The nanobody in these notes was docked against a mostly helical face of a LysR-family transcriptional regulator from Treponema phagedenis, possibly one domain of the full protein. That face mixes lysines and glutamates with a small greasy patch, so a binder had to satisfy charge and bury carbon at the same time.

Target sequence: MKNKFNHYIKITLVNENKFFGPGVYDLLTLIKKEGAIKTAAQKMGLSYSKALKMIGNMEKELGSKIVDRKSGGITGGESTLTEYAEQFLENYKKFEEEVKSYSEKIFNKYF

Starting nanobody: EVQLVESGGGLVQAGGFLRLSCELRGSLLSAYTMAWFRQAPGKEREFVAGMNSAGSTEEFVKGRFTISRDNAKSTVYLQMSSLKPEDTAIYFCARSLLSFITPRPSLYDYWGRGTQVTVSS

Backbone model:
């Protein structure tokens, strides 16, 4: 019953330019969990500057703040996701699940 | 509600094999990174095997343990062969929101209750 092959879907969101996909999703999910951009970037093997560029590109393409940053304190800066960003992550995941679910349903119709 | 339900553990002789199952309920299996961890008494949980949504795998016990999945059954498997007494542990299934496989337990958001595997000499 197994085919020689299967399929995989990667979803990238675009406005003027591509701005959101699995990489940005992982980064924001880690920022939410860790409370700091630098720590999140480290766990992904990204430089801090690369992580900032990814966030900045998303903010530019959407015209909305994605990460709220606090400077100072004993631990240095703290970062949290905006409410908009949290809702965006939830919506992207729901979208991805529905798309992948439908593709699994119809895959054997064509292959 | 998201649930992970492991089964298939038990007592087995050294050199034998087992297949563990983990059913993911309330969520689409193919959308997530899934992993097996194990914990022996007095030790920390350690990564055993993982599979990302694209189907790529990483296996710590290479040549003996293989991770696989059946999306239609919403189930991830751990095929264990050439079992040794040191493989005795509670085996846990875990889900991560992240797109990559990681050996860090803190990066998994849901865990099953675990299933005991005991390998006798």
């Amino acid at each position: 019953m197994k085919n020689k092959f299967n399929h995989y879907i990667k979803i990238t969101l675009v406005n003027e330019n591509k701005f959101f996909g699995p990489g940005v999703y992982d980064l924001l999910t880690l920022i939410k969990k860790e409370g700091a951009i630098k720590t999140a970037a480290q766990k992904m093997g990204l430089s801090y500057s690369k992580a900032l560029k990814m966030i900045g590109n998303m903010e530019k393409e959407l015209g909305s703040k994605i990460v709220d940053r606090k400077s100072g304190g004993i631990t240095g800066g703290e970062s949290t996701l905006t409410e908009y960003a949290e809702q965006f992550l939830e919506n992207y995941k729901k979208f991805e699940e529905e798309v992948k679910s439908y593709s699994e349903k119809i895959f054997n119709k064509y292959f | 509600e998201v649930q992970l339900v492991e089964s298939g553990g038990g007592l087995v002789q050294a050199g034998g094999f087992l297949r563990l199952s983990c059913e993911l309920r309330g969520s689409l299996l193919s959308a997530y990174t899934m992993a097996w961890f194990r914990q022996a008494p007095g030790k920390e949980r350690e990564f055993v095997a993982g599979m990302n949504s694209a189907g790529s795998t990483e296996e710590f016990v290479k040549g003996r343990f293989t991770i696989s999945r059946d999306n239609a059954k919403s189930t991830v498997y751990l095929q264990m062969s050439s079992l040794k007494p040191e493989d005795t542990a509670i085996y846990f299934c875990a889900r991560s929101l992240l797109s990559f496989i990681t050996p860090r337990p803190s990066l998994y958001d849901y865990w099953g209750r675990g299933t005991q595997v005991t390998v006798s000499s």

Everything said here about structure or binding was computed, never measured. Numbering runs sequentially along each chain and is not an antibody numbering scheme.

In the starting model, the nanobody's CDR1 lay along the target's Lys93, Glu97, Lys100, Ser101 and Glu104. CDR2 touched Tyr8, and CDR3 covered Asp26, Thr29, Leu30, Lys33 and Met44. Each step below mutated the current lead, the best design so far; only a predicted improvement replaced it.

## Step 1: CDR3 positions 97 and 98

p.Leu97Asp and p.Leu98Ile vs. the current lead: predicted to be far weaker. The lead stayed as it was. Leu97 had rested on the target's Thr29, and Leu98 on Asp26, Thr29 and Leu30. The model found no reliable placement for the double mutant, so its new contacts are unknown. A plausible reason is that Asp97 put a charge where a greasy side chain had been buried; the share due to Ile98 cannot be separated.

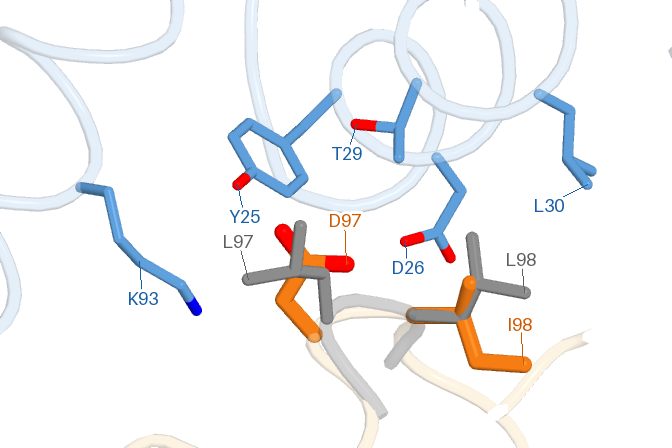
Close-up of p.Leu97Asp and p.Leu98Ile laid onto the earlier pose, with the old side chains gray, the new ones orange and target residues Tyr25, Asp26, Thr29, Leu30 and Lys93 blue. Here and below, any dashes link polar atoms that lie close in one sampled model; some don't hold up in repeat predictions, and the text doesn't count them.

## Step 2: Positions 32 and 104

Per the model, binding after p.Tyr32Ile and p.Arg104Tyr, relative to the current lead, moved neither up nor down. The lead was kept. Tyr32 in CDR1 had packed against the target's Lys93 and Glu97 and hydrogen-bonded to Glu97; Ile32 held no lasting contact. Arg104 in CDR3 had sat near Lys43, a like charge, and Tyr104 made no stable contact either. Elsewhere, the backbone of Ser30 gained a hydrogen bond to Lys100, and Leu97 reached Lys93. These gains may have offset the loss of Tyr32.

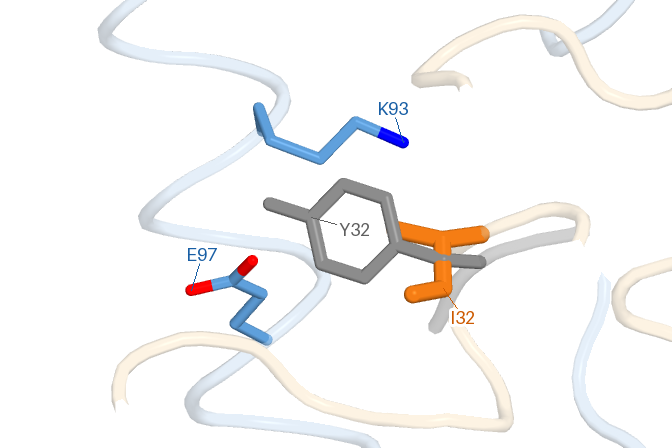
Close-up of p.Tyr32Ile with target residues Lys93 and Glu97.

## Step 3: Positions 32 and 107

The predicted outcome for p.Tyr32Arg and p.Leu107Pro, with the current lead as the point of comparison, was a large loss. Neither mutation was kept. Arg32 formed a salt bridge with the target's Glu97 but also lay against Lys93, which carries the same charge. In CDR3, Leu107 had packed on Leu30 and Lys33, while Pro107 only grazed Lys33. Ala31 also lost its backbone hydrogen bond to Lys93. Repulsion from Lys93 and the smaller greasy contact probably both mattered, in unknown proportion.

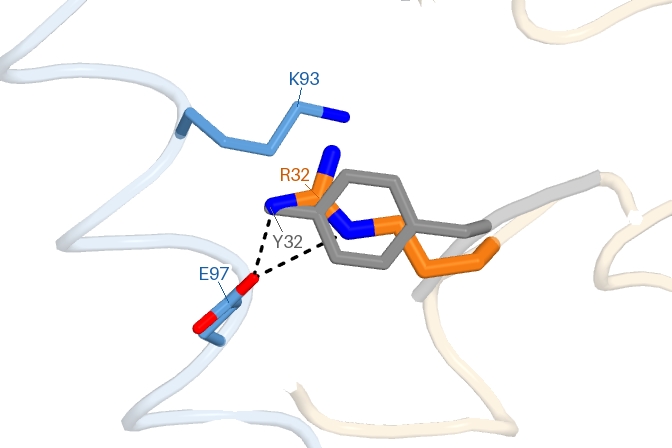
Close-up of p.Tyr32Arg with target residues Lys93 and Glu97.

## Step 4: Positions 54 and 99

When p.Ala54Val and p.Ser99Lys were introduced into the current lead, predicted binding to the target declined sharply, and the lead did not change. Ala54 in CDR2 had packed on the target's Tyr8. Ser99 in CDR3 had bonded to Asp26 through both its backbone and its side chain. No dependable pose emerged for the pair. A lysine opposite Asp26 looks reasonable on charge alone, so the contacts do not explain this result.

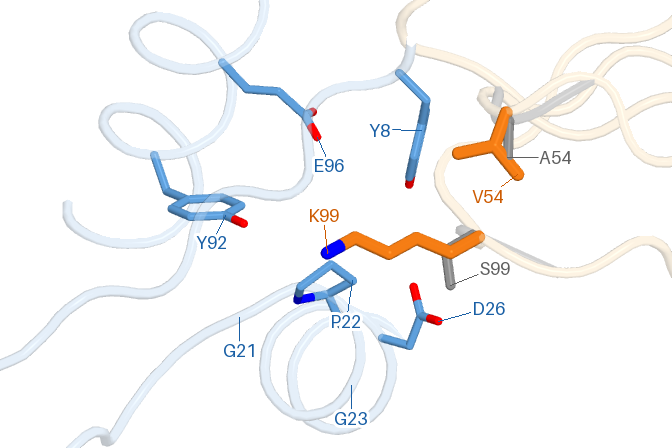
Close-up of p.Ser99Lys and p.Ala54Val laid onto the earlier pose, with target residues Tyr8, Gly21, Pro22, Gly23, Asp26, Tyr92 and Glu96.

## Step 5: Position 99

It seems that p.Ser99Tyr, when placed in the current lead, was favorable to binding, by prediction. It became the new lead. Tyr99 kept the backbone hydrogen bond to the target's Asp26 and now packed against Pro22, Tyr25, Asp26, Tyr92, Lys93 and Glu96, with hydrogen bonds to Lys93 and Glu96. The backbones of Ser30 and Phe100 also gained bonds, to Lys100 and Asp26, and Leu97 reached Lys33. This was a single mutation, so the gain belongs to it. The likely reason is that a large aromatic ring with a polar hydroxyl suits a site that is both greasy and charged.

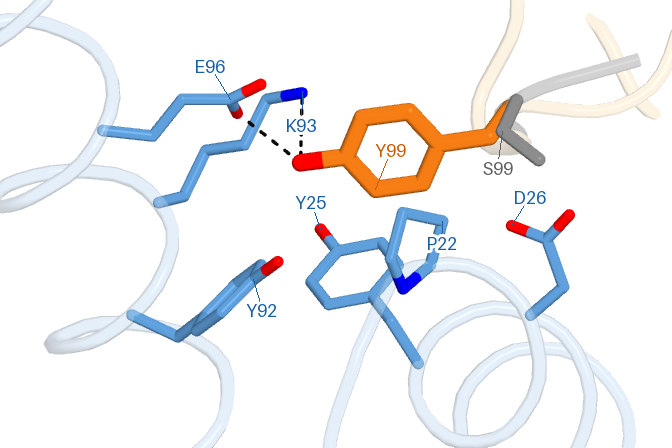
Close-up of p.Ser99Tyr with target residues Pro22, Tyr25, Asp26, Tyr92, Lys93 and Glu96.

## Step 6: Position 28

p.Leu28Asp vs. the current lead: far weaker, by prediction. The lead stood. Leu28 in CDR1 had packed against the target's Glu97, Lys100 and Ser101. With Asp28 the model gave no trustworthy pose. Again the mutation stood alone, so the loss is its own. Asp28 probably gave up greasy contact and brought a negative charge close to Glu97.

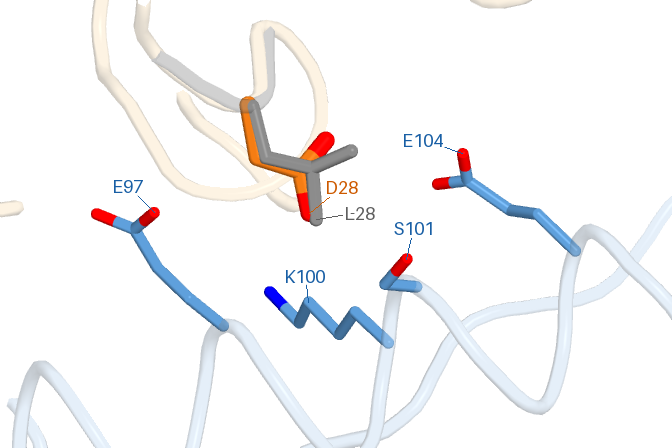
Close-up of p.Leu28Asp laid onto the earlier pose, with target residues Glu97, Lys100, Ser101 and Glu104.

## Step 7: Positions 30 and 99

Per the model, binding after p.Ser30Val and p.Tyr99Leu, relative to the current lead, moved far downward. Both were dropped. Ser30 had bonded to the target's Lys100 through its backbone and to Glu104; Val30 merely packed on those two. Leu99 kept the backbone bond to Asp26 and the packing on Pro22, Tyr25 and Asp26, but lost Tyr92, Lys93 and Glu96. Leu28 also lost Lys100 and Ser101. New contacts from Ser53 to Lys100 and Asn71 to Glu104 did not make up the difference. The likely cause is that greasy side chains could not replace the lost polar bonds.

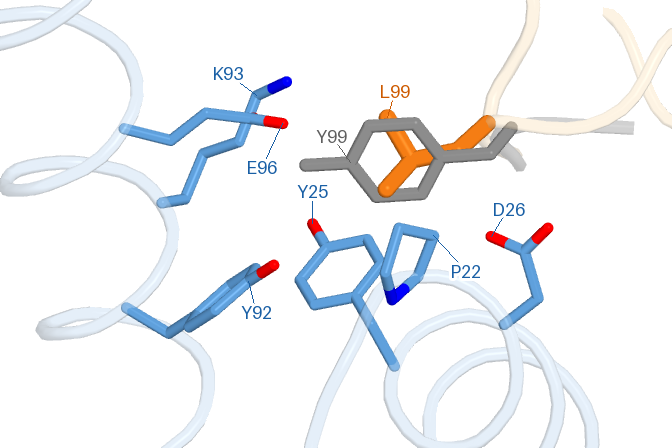
Close-up of p.Tyr99Leu with target residues Pro22, Tyr25, Asp26, Tyr92, Lys93 and Glu96.

## Step 8: Positions 54 and 107

The predicted outcome for p.Ala54His and p.Leu107Gln, with the current lead as the point of comparison, was a heavy loss. The lead was unchanged. Ala54 had packed on the target's Tyr8, and Leu107 on Leu30 and Lys33. The double mutant had no pose worth reading. Polar Gln107 was probably a poor substitute beside Leu30, though His54 may have contributed.

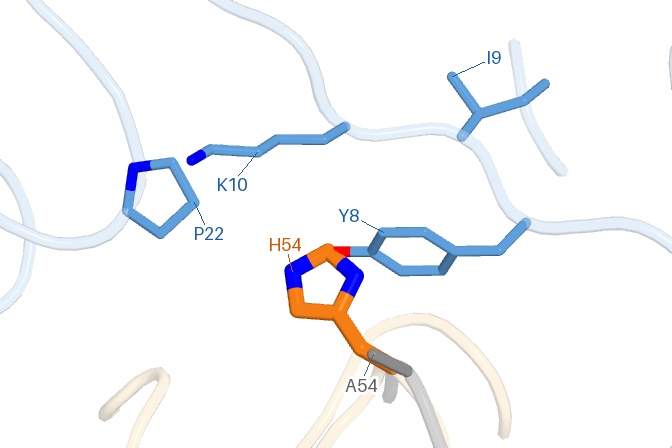
Close-up of p.Ala54His laid onto the earlier pose, with target residues Tyr8, Ile9, Lys10 and Pro22.

## Step 9: Positions 30 and 54

When p.Ser30Ala and p.Ala54Asp were introduced into the current lead, predicted binding to the target declined, and the lead was retained. Ala30 still touched the target's Glu104 but lost the hydrogen bonds to Glu104 and Lys100. Asp54 still packed on Tyr8. In CDR3, Tyr99 lost its packing on Lys93, and Phe100 its backbone bond to Asp26. The missing Ser30 hydroxyl is a likely contributor, but the pair was not separated.

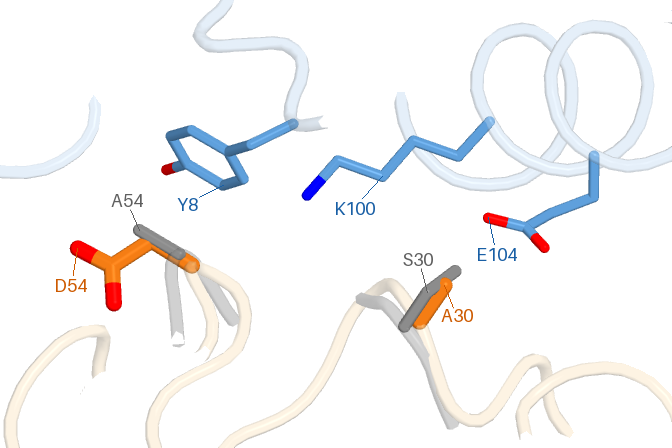
Close-up of p.Ser30Ala and p.Ala54Asp with target residues Tyr8, Lys100 and Glu104.

## Step 10: Positions 32 and 97

It seems that p.Tyr32Ser and p.Leu97Asp, when placed in the current lead, were unfavorable to binding, again by prediction. Neither went forward. Ser32 lost all steady contact with the target's Lys93 and Glu97. Asp97 gave up packing on Lys33 for a backbone hydrogen bond to Lys93. The binder's Asp109 gained a salt bridge with Lys33, while Leu107 lost its packing there. Small Ser32 was probably too short to replace the tyrosine's contacts.

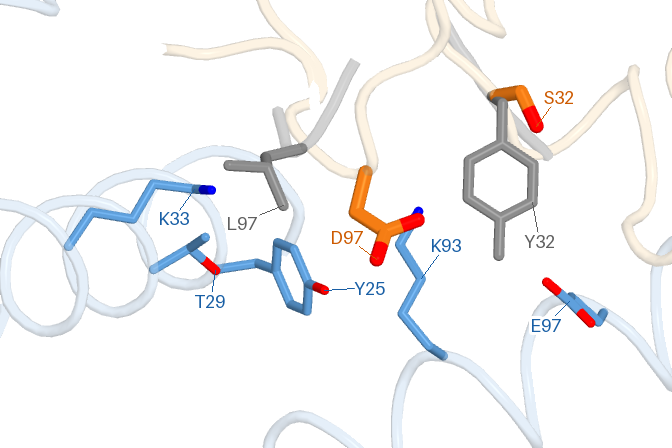
Close-up of p.Leu97Asp and p.Tyr32Ser with target residues Tyr25, Thr29, Lys33, Lys93 and Glu97.

## Step 11: Positions 31 and 98

p.Ala31Ile and p.Leu98Glu vs. the current lead: predicted to be much weaker. The lead held its place. The binder settled in a different pose. Ile31 lost the backbone bond to the target's Lys93, and Glu98 left Asp26, Thr29 and Leu30 for Tyr8 and a salt bridge with Lys10. A negative charge probably fits badly beside Asp26 and Leu30, which may be why the original placement was abandoned.

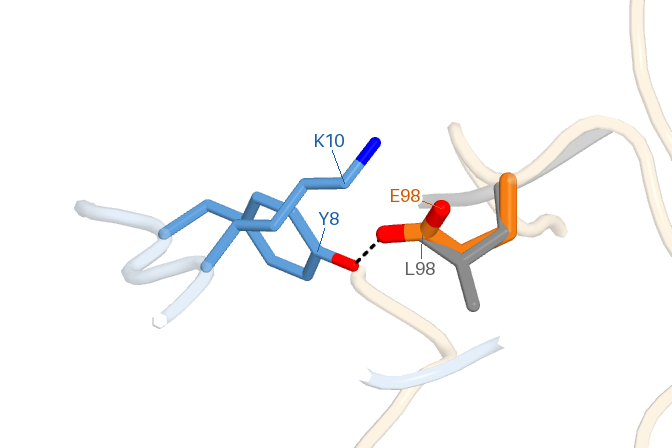
Close-up of p.Leu98Glu, the old binder laid onto the new pose, with target residues Tyr8 and Lys10.

## Step 12: Positions 53 and 99

Per the model, binding after p.Ser53Leu and p.Tyr99Asn, relative to the current lead, moved strongly downward. The lead was not replaced. Ser53 in CDR2 had made only slight contact with the target's Tyr8 and Lys100, and Leu53 did little more. Asn99 held on to Asp26 but lost the rest of the tyrosine's contacts. Leu97 also lost Lys33, and Phe100 its backbone bond to Asp26. The smaller, non-aromatic Asn99 probably left much of the site uncovered.

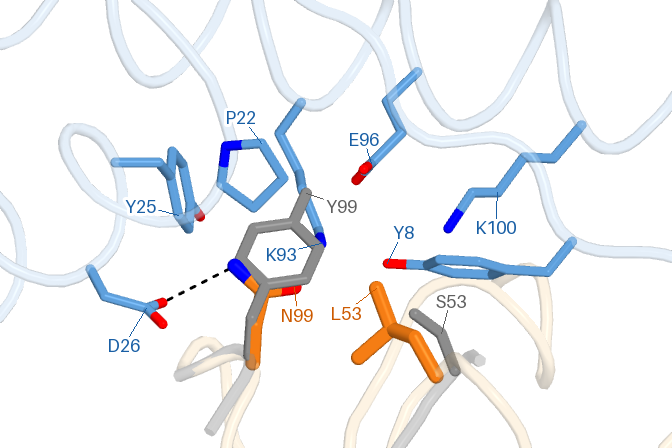
Close-up of p.Tyr99Asn and p.Ser53Leu with target residues Tyr8, Pro22, Tyr25, Asp26, Lys93, Glu96 and Lys100.

## Step 13: Positions 53 and 100

The predicted outcome for p.Ser53Asp and p.Phe100Ala, with the current lead as the point of comparison, was a gain. Both mutations were carried forward in a new lead. Asp53 formed a salt bridge with the target's Lys100 and bonded to and packed on Tyr8, despite lying near Glu96, a like charge. Ala100 gave up the packing on Asp26, Leu30 and Met44 but kept the backbone bond to Asp26. The new salt bridge probably helped, though the two mutations were never tested apart.

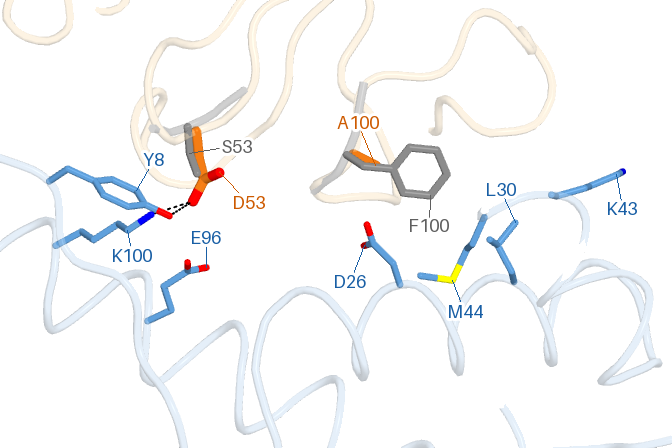
Close-up of p.Phe100Ala and p.Ser53Asp with target residues Tyr8, Asp26, Leu30, Lys43, Met44, Glu96 and Lys100.

## Step 14: Positions 30 and 98

When p.Ser30Arg and p.Leu98Thr were introduced into the current lead, predicted binding to the target declined severely, so neither was adopted. Ser30 had bonded to the target's Lys100 and Glu104, and Leu98 had packed on Asp26, Thr29 and Leu30. No pose could be relied on. Arg30 would probably have been repelled by Lys100, and Thr98 offers less greasy surface than leucine.

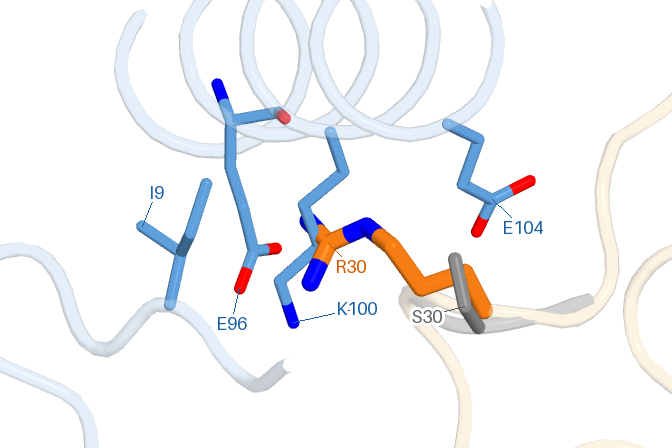
Close-up of p.Ser30Arg laid onto the earlier pose, with target residues Ile9, Glu96, Lys100 and Glu104.

## Step 15: Positions 100 and 107

It seems that p.Ala100Pro and p.Leu107Ile, when placed in the current lead, were very unfavorable to predicted binding. The lead remained. Ala100 had held the target's Asp26 through its backbone, and Leu107 had packed on Leu30 and Lys33. The model did not commit to a pose. Proline has no backbone N–H and stiffens a loop, which may have disturbed this stretch; the part played by Ile107 is unclear.

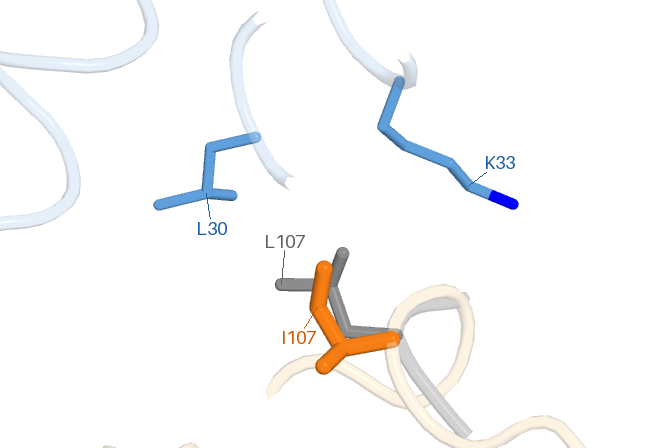
Close-up of p.Leu107Ile laid onto the earlier pose, with target residues Leu30 and Lys33.

## Step 16: Positions 28 and 53

p.Leu28Lys and p.Asp53Phe vs. the current lead: far weaker, as predicted by the model. The lead was kept. The pose shifted. Lys28 only brushed the target's Glu97, and Phe53 swapped the salt bridge with Lys100 for packing on Tyr25, Lys93 and Glu96. Ser30 lost Glu104, and Tyr32 lost Lys93 and Glu97. New contacts to Tyr8 and Lys43 did not compensate. Losing the Asp53 charge pair is a likely part of the cause.

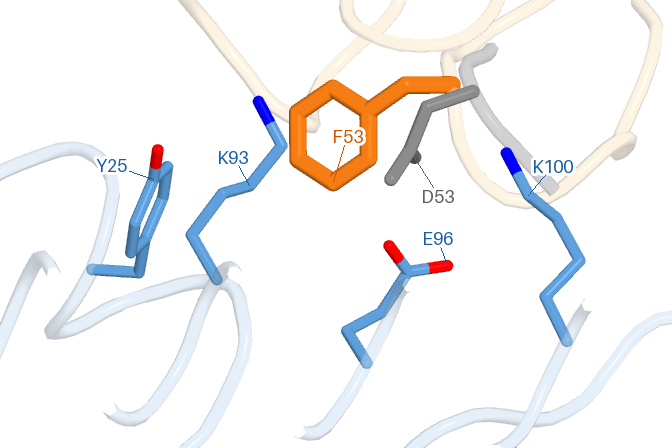
Close-up of p.Asp53Phe, the old binder laid onto the new pose, with target residues Tyr25, Lys93, Glu96 and Lys100.

## The final design

The best design was the lead from step 13, carrying p.Ser99Tyr, p.Ser53Asp and p.Phe100Ala. It was predicted to bind far more strongly than the starting nanobody.

Final nanobody: EVQLVESGGGLVQAGGFLRLSCELRGSLLSAYTMAWFRQAPGKEREFVAGMNDAGSTEEFVKGRFTISRDNAKSTVYLQMSSLKPEDTAIYFCARSLLYAITPRPSLYDYWGRGTQVTVSS

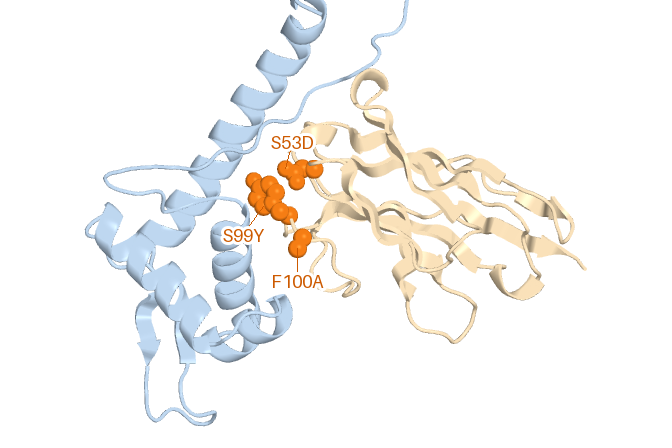
The whole final complex, with the target pale blue, the binder pale orange and the side chains that differ from the start shown as orange spheres.

## What this target wants from a binder

The predictions favor a large aromatic with a polar tip at position 99, set among Pro22, Tyr25, Tyr92, Lys93 and Glu96. Tyrosine's gain there was isolated; lysine, leucine and asparagine all fell in pairs. They also favor a greasy leucine at 28: aspartate failed alone, and lysine failed in company.

With less certainty, since the evidence comes from pairs, they favor leucine at 98 and 107 against Leu30, a small hydroxyl at 30 near Lys100 and Glu104, and aspartate at 53 facing Lys100. Alanine at 54 was never bettered. Position 100 tolerated alanine in a winning pair, but proline appeared only in a losing one. Position 32 was more forgiving: isoleucine passed in one pair, while arginine and serine appeared in losing ones.

What to avoid, on these predictions, is charge in the greasy patch around Leu30, and positive charge crowding Lys93 or Lys100. Matching one charge was not enough when the rest of the contact surface suffered.